User: The target is the DUF2141 domain-containing protein from Emticicia: MKSILLLTSLLFFGFAESQAQSFNLKVSNVKSTAILRIAFYKKENKFPDEGKFAFAKEFKPTKTGDVTLTFTDIPAGEYALAIYQDSNGNKKLDTNLVGYPKEPFGFSQNIKPKFSAPAYEECKVVFNASNTTFSIKLID

The starting minibinder is: SNPNEFRITFIYEKDKNGREEYSLVIEYNGKKFSIKFIAVYDAYRGMLWLVLIYTDKKKKREYRWRILFEFDDNGRIIDVSYKYKEEEVDQ

Modelled complex:
Amino acid sequence: MKSILLLTSLLFFGFAESQAQSFNLKVSNVKSTAILRIAFYKKENKFPDEGKFAFAKEFKPTKTGDVTLTFTDIPAGEYALAIYQDSNGNKKLDTNLVGYPKEPFGFSQNIKPKFSAPAYEECKVVFNASNTTFSIKLID
Amino acid sequence: SNPNEFRITFIYEKDKNGREEYSLVIEYNGKKFSIKFIAVYDAYRGMLWLVLIYTDKKKKREYRWRILFEFDDNGRIIDVSYKYKEEEVDQ
Repeated sequence: MKSILLLTSLLFFGFAESQAQSFNLKVSNVKSTAILRIAFYKKENKFPDEGKFAFAKEFKPTKTGDVTLTFTDIPAGEYALAIYQDSNGNKKLDTNLVGYPKEPFGFSQNIKPKFSAPAYEECKVVFNASNTTFSIKLID
Repeated sequence: SNPNEFRITFIYEKDKNGREEYSLVIEYNGKKFSIKFIAVYDAYRGMLWLVLIYTDKKKKREYRWRILFEFDDNGRIIDVSYKYKEEEVDQ
């Protein structure tokens, strides 16, 4: 009798682990197949400073235009996203003399900067069971 | 205008880091001040940044105007944006 209860508990454990939500990011205006680098920032991070994100993801597009990125390992919560297309593979966002990006880039909420990076609050999105799909249009 | 009371001089030079630097020096009634500027053009995006910089060494303050011109494919200006900043500087 005790052995049957143990097997049932292990099966329920497995089902609980399968309830993770997928984070879906639709990236539009992709003009090349260079690797996309996506940085996820929490409020306490220094958005969008390079190397100050909570975590980062990479994706190599197989086509231009609209691409959809799916991640299965993103915790639910609030984020600001910064994305760029690393045209030369150096893992850095190359900028001009005034600090404007020379590579394609974008932010969550599609904020279009002119002189300075946007604030975290301007780019804030919430990932949860009710909101799993997000869109960023690259500025090229 | 009175040429003895008013002069505008345009200066080009490279700074210590090899950056090209342009200055507009204005003299009027014995007073002289200069405005440095930097221009950056991105032909692919049709974007021209112009940065105007005035440093008041007596007050140790820097005044910085940033201007962005956006152009269409025919060279017409389609947008002009501004940002002004002043801050304390140690020289």

Reply: All structures and binding outcomes here come from computer prediction, not from measurement.

User: Is binding preserved, improved or reduced by Arg45Val in the binder?

Reply: Reduced, the prediction says. The binder's loop residue Arg45 lies against target Tyr100 and Asp140 and hydrogen-bonds to the backbone of Pro101 and Glu103. The mutant cannot be placed reliably, probably because valine lacks both the reach and the hydrogen-bond donors.

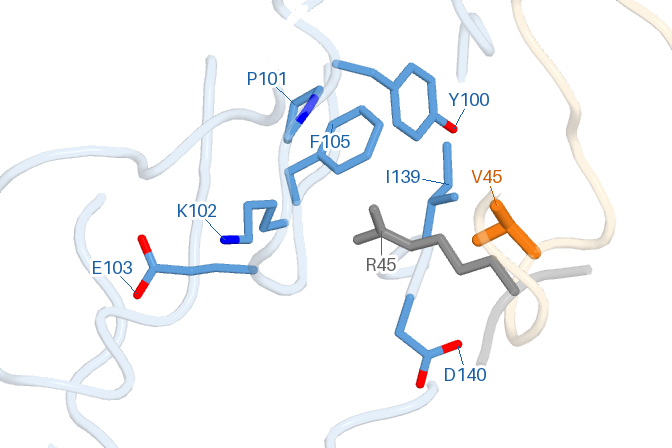
Arg45Val near target Tyr100, Pro101, Glu103 and Asp140, with the old side chain gray, the new orange and the target's residues blue. These views use one predicted model apiece and draw its polar contacts as dashes; only those that persist from model to model count as bonds in the text.

User: Would Tyr82Phe make a stronger or weaker binder?

Reply: Neither; predicted binding is comparable. Either ring on strand 6 only grazes target Phe115, so the hydroxyl seems to contribute little.

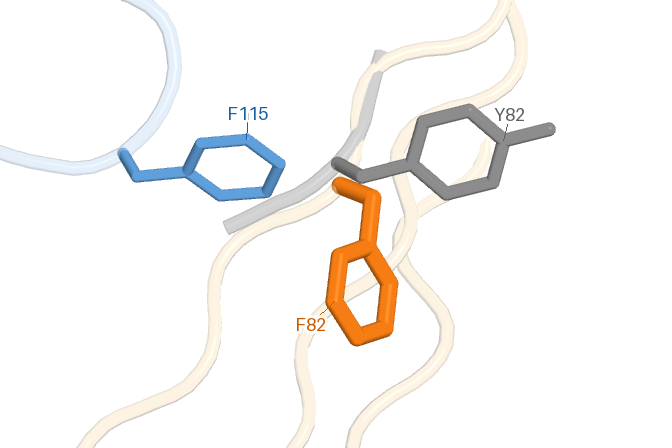
Tyr82Phe beside target Phe115.

User: I only have budget for mutants that improve binding. Does Leu68Ile qualify?

Reply: It doesn't; predicted binding goes down. Leu68, on strand 5, rests against target Lys114 and Phe115, and with isoleucine the binding arrangement becomes uncertain. The two are equally large, so branching next to the backbone may be a poor fit.

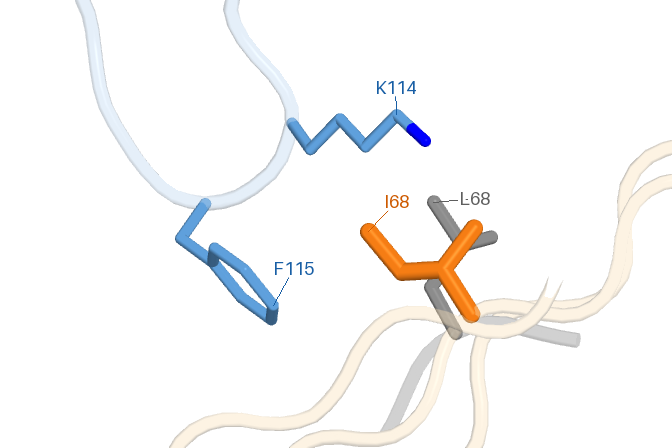
Leu68Ile beside target Lys114 and Phe115.

User: What happens to binding with Met47Glu, Ile67Leu and Lys83Gly together?

Reply: It is predicted to fall, and no dependable complex emerges. In the baseline, Met47 contacts target Tyr100, Ile67 skims Phe115, and Lys83 leans on Phe115 while hydrogen-bonding to Ser116. Charging one contact and deleting another side chain could both hurt, but this mutant cannot separate them.

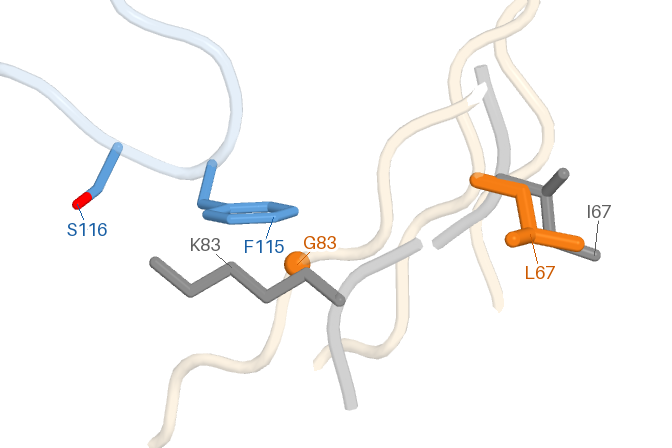
Lys83Gly and Ile67Leu with target Phe115 and Ser116.

User: Is Ile67Leu alone stronger or weaker?

Reply: Neither, as modelled. Leucine brushes target Phe115 just as isoleucine does, which points to the other two swaps as the source of the previous loss.

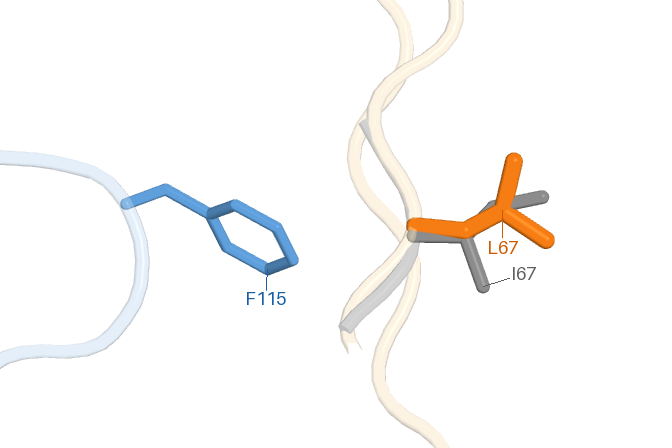
Ile67Leu beside target Phe115.

User: Does Ile67Val earn a place in my budget?

Reply: It doesn't; computed binding is flat. The smaller valine keeps the same faint touch on target Phe115, so this strand 5 position appears tolerant of similar aliphatic side chains.

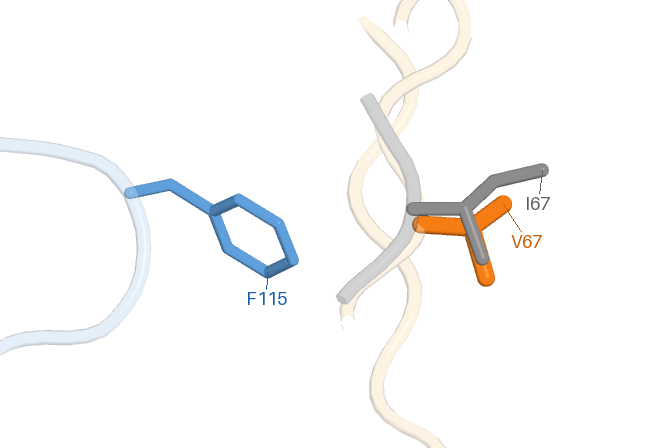
Ile67Val beside target Phe115.

User: Does Met47Arg preserve, improve or reduce binding?

Reply: It reduces predicted binding and leaves the docking uncertain. Met47, on strand 4, offers target Tyr100 a flexible, nonpolar surface. Both charged replacements so far appear in losing mutants, suggesting that this spot prefers an uncharged side chain.

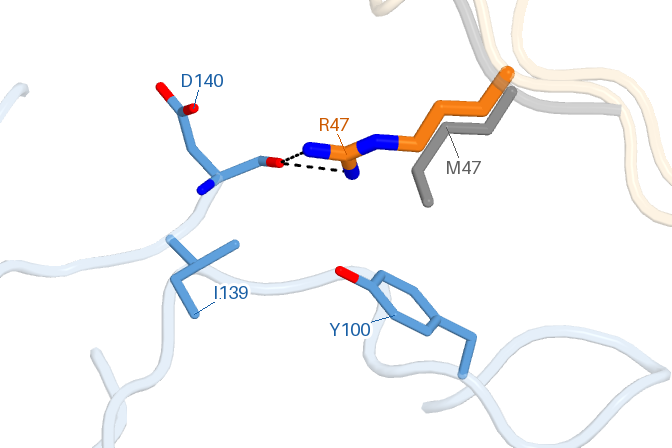
Met47Arg near target Tyr100, Ile139 and Asp140.

User: Would you call Arg66Val stronger or weaker?

Reply: Neither; it is expected to bind much as before. Valine takes over arginine's contact with target Phe115 from strand 5, so that contact apparently needs no charge. Binder Ser81 loses its hydrogen bond to target Lys114 at no evident cost.

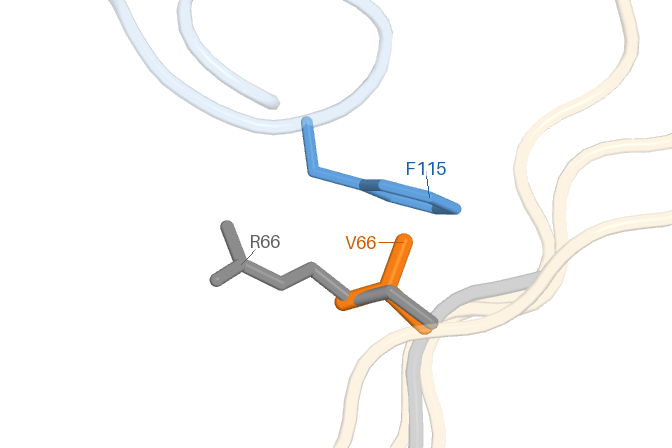
Arg66Val beside target Phe115.

User: Is Leu68Phe worth paying for?

Reply: No; predicted binding stays level. Phenylalanine still covers target Lys114 and Phe115, while binder Glu70 moves its salt bridge from Lys114 to Lys112. Since a larger ring fits, isoleucine's problem is more likely shape than bulk.

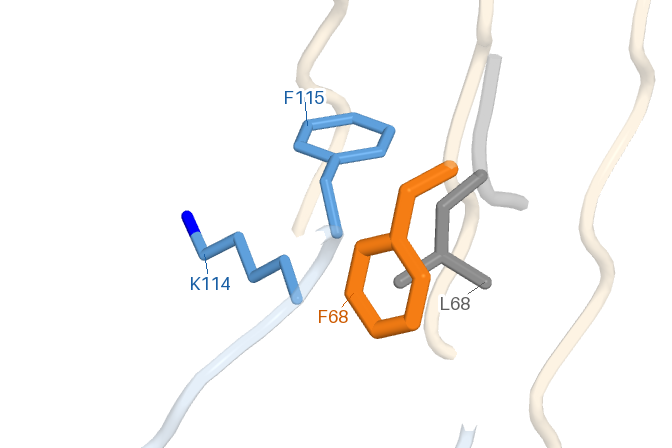
Leu68Phe beside target Lys114 and Phe115.

User: Is binding preserved, improved or reduced after Lys83Asp?

Reply: Improved, in the prediction, and this mutant becomes the baseline. Aspartate on strand 6 stays against target Phe115. Lysine's hydrogen bond to target Ser116 goes, but binder Arg66 now supplies one. A negative charge may be more comfortable near Arg66 and the target's lysine-bearing loop, though it forms no salt bridge with the target.

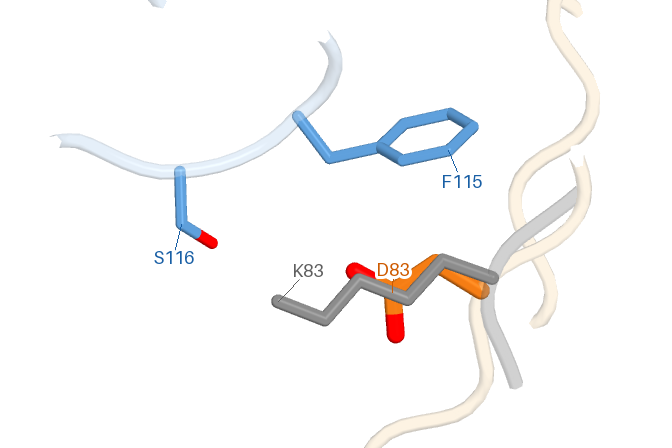
Lys83Asp with target Phe115 and Ser116.

User: Stronger or weaker with Lys59Thr?

Reply: Neither, by prediction. This loop position makes no lasting contact with the target as lysine or threonine.

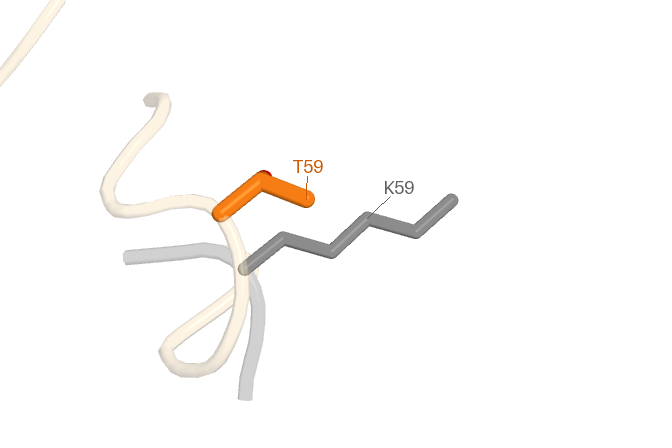
Lys59Thr, with no target residue close enough to draw.

User: Do Lys16Glu, Gly30Lys and Arg66Ala together qualify for the budget?

Reply: They do; predicted binding rises greatly, and all three join Asp83 in the baseline. In the loops, Glu16 now just reaches target Ser87, while position 30 stays out of contact. Ala66 keeps touching Phe115 but gives up the Ser116 hydrogen bond.

Elsewhere, binder Glu13 and Arg19 gain salt bridges to target Lys102 and Asp140 respectively, Arg45 gains a hydrogen bond to Asp140's backbone, and Val40 leaves Leu97. The binder may settle into better charge pairing, but no single swap can be credited.

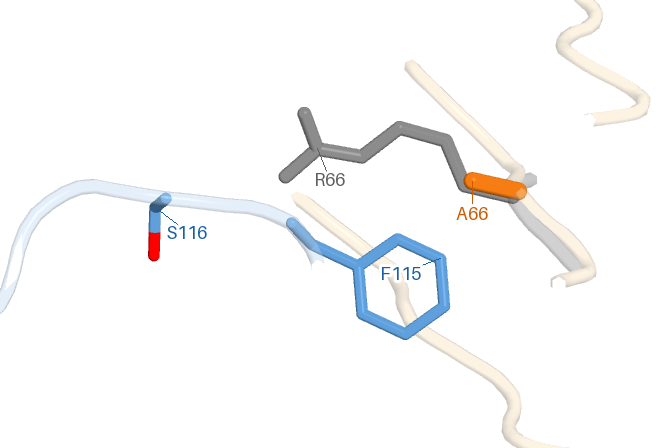
Arg66Ala with target Phe115 and Ser116.

User: How does binding respond to Arg19Lys, Glu70Arg and Asp83Tyr?

Reply: It is sharply reduced in the prediction. Position 19 loses its salt bridge to target Asp140, and position 70 trades its bridge to Lys114 for hydrogen bonds to Tyr100 and Asp140's backbone. Tyr83 lies against Lys114 and Phe115. Binder Tyr44 also leaves Asp140, and Arg45 leaves Tyr100. Such distant new partners suggest a shifted binder, perhaps because Arg70 would repel Lys114.

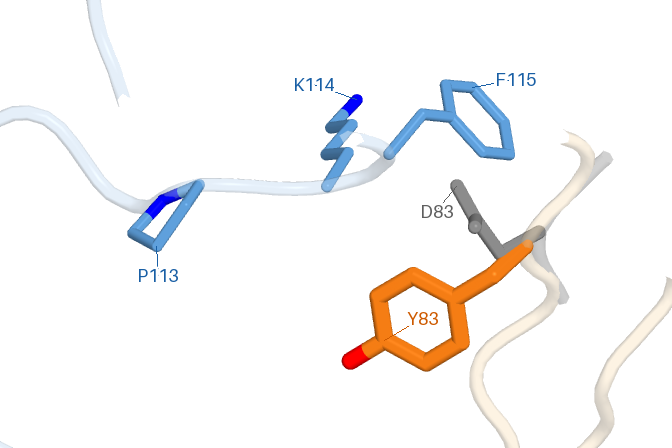
Asp83Tyr near target Pro113, Lys114 and Phe115, with the old binder laid onto the new pose.

User: Would Glu21Ser, Ile38Asn and Asp83Tyr give a stronger or weaker binder?

Reply: Much weaker, as computed, with no trustworthy placement. In the baseline, Glu21 is at the fringe of target Asn96 and Lys102, Ile38 contacts Val98, and Asp83 meets Phe115. Polar asparagine plausibly suits Val98 poorly. Tyr83 features in both large losses but is never tested alone.

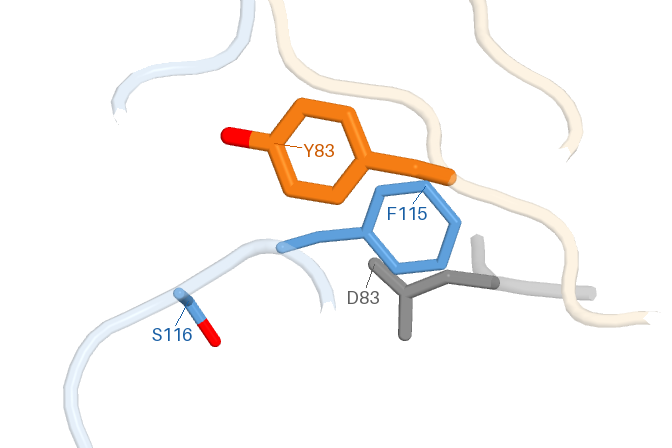
Asp83Tyr with target Phe115 and Ser116.

User: Should I spend on Trp49Phe, Leu68Phe and Glu70Ile combined?

Reply: No; expected binding drops steeply and the complex becomes uncertain. Trp49, on strand 4, spans target Val98, Tyr100 and Phe115 and hydrogen-bonds to Lys114's backbone. Phenylalanine cannot donate that bond, and isoleucine cannot replace Glu70's salt bridge to Lys114. Leu68Phe is tolerated alone in the starting design, so the other two are likelier causes.

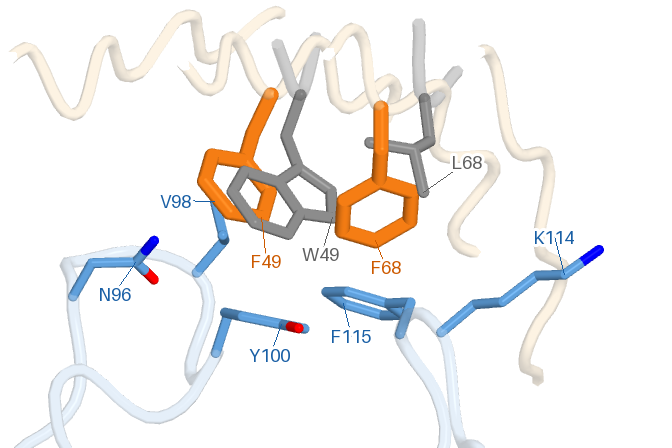
Trp49Phe and Leu68Phe near target Asn96, Val98, Tyr100, Lys114 and Phe115.

User: Is binding preserved, improved or reduced with Tyr44Arg, Arg45Gln and Trp49Arg?

Reply: Greatly reduced, as modelled. Arg44 forms a salt bridge with target Asp140 in place of tyrosine's hydrogen bond and packing. Gln45 holds Asp140 but loses Tyr100 and Pro101. Arg49 keeps tryptophan's contacts except Phe115. Binder Arg19, Val40 and Met47 also let go of Asp140, Asn96 and Tyr100 respectively. The new polar contacts apparently cannot make up for poorer coverage of the target's rings.

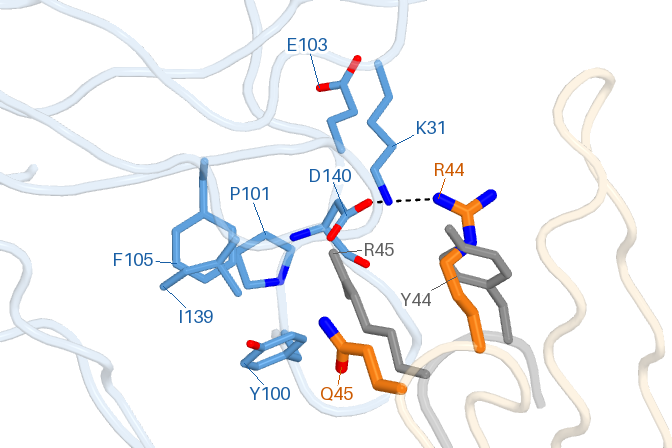
Arg45Gln and Tyr44Arg near target Tyr100, Pro101 and Asp140.

User: Does Ile11Gly come out stronger or weaker?

Reply: Neither; predicted binding is similar. Ile11, on strand 1, only skims target Leu97, and glycine gives up that seemingly dispensable touch.

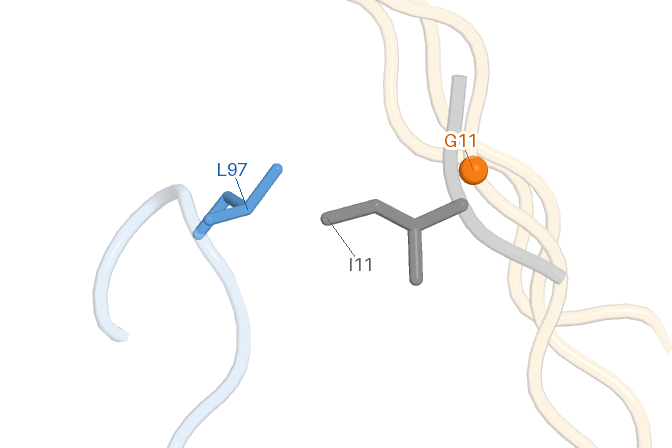
Ile11Gly beside target Leu97.

User: Do Glu13Tyr, Trp49Gln and Arg64Phe meet my budget rule?

Reply: They don't; computed binding falls a long way. Tyr13 rests on target Lys102 without the salt bridge. Gln49 keeps Val98 and Tyr100 and hydrogen-bonds to Asn96, but loses Phe115 and Lys114's backbone. Phe64 drops arginine's slight contact with Val98 and Phe115, and binder Arg19 and Tyr44 release Asp140. Every mutant lacking Trp49 fares badly, which suggests its broad ring matters, although other swaps always accompany it.

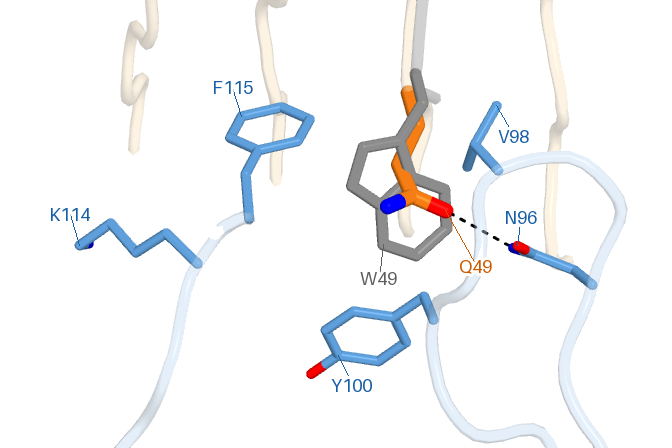
Trp49Gln among target Asn96, Val98, Tyr100, Lys114 and Phe115.

User: What do Tyr44Glu, Met47Leu and Arg64Asp do to binding?

Reply: They reduce it greatly, by prediction. All three positions lose the target: 44 leaves Asp140, 47 leaves Tyr100, and 64 leaves the edge of Val98 and Phe115. Binder Arg19's salt bridge, Arg45's contact with Tyr100 and Trp49's hydrogen bond go too. Repulsion between Glu44 and target Asp140 is a plausible, unisolated cause.

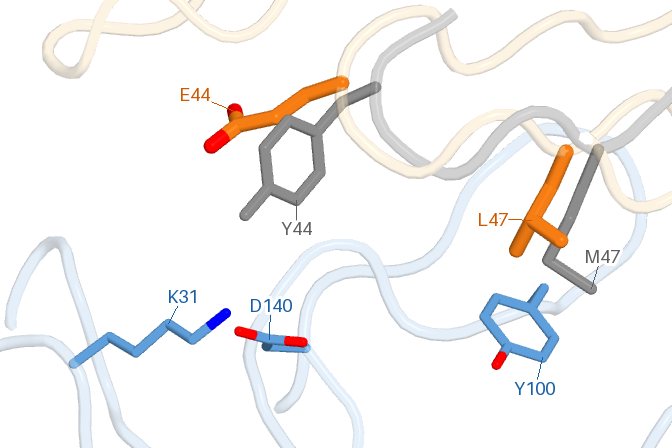
Tyr44Glu and Met47Leu near target Lys31, Tyr100 and Asp140.

User: Which design is best overall, and what does this target want?

Reply: The best carries Lys16Glu, Gly30Lys, Arg66Ala and Lys83Asp, and is predicted to bind far better than the start, with a confidently modelled interface: SNPNEFRITFIYEKDENGREEYSLVIEYNKKKFSIKFIAVYDAYRGMLWLVLIYTDKKKKREYRWAILFEFDDNGRIIDVSYDYKEEEVDQ

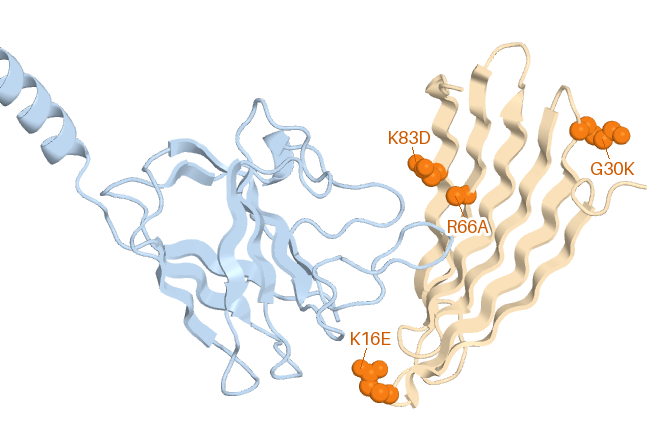
The final complex, with the target pale blue, the binder pale orange and the changed side chains as orange spheres.

The predictions favor nonpolar cover for target Val98, Tyr100 and Phe115. Binder Trp49 spans all three, with Ile38, Val40 and Val51 on Val98, Met47 on Tyr100, and Ala66 and Leu68 on Phe115. Position 68 also accepts phenylalanine, and 83 does better with aspartate than lysine.

Around that patch, they favor complementary charges and hydrogen bonds: binder Glu70, Asp79 and Ser81 for target Lys114, Glu13 for Lys102, and Arg19, Tyr44 and Arg45 for Asp140, with Arg45 also reaching Tyr100 and Pro101's backbone.

Single swaps argue against valine at 45, arginine at 47 and isoleucine at 68. Combined swaps warn, less directly, against replacing Trp49, putting tyrosine at 83, or facing Lys114 or Asp140 with a like charge. The swaps tried at binder positions 11, 59, 67 and 82 make little predicted difference.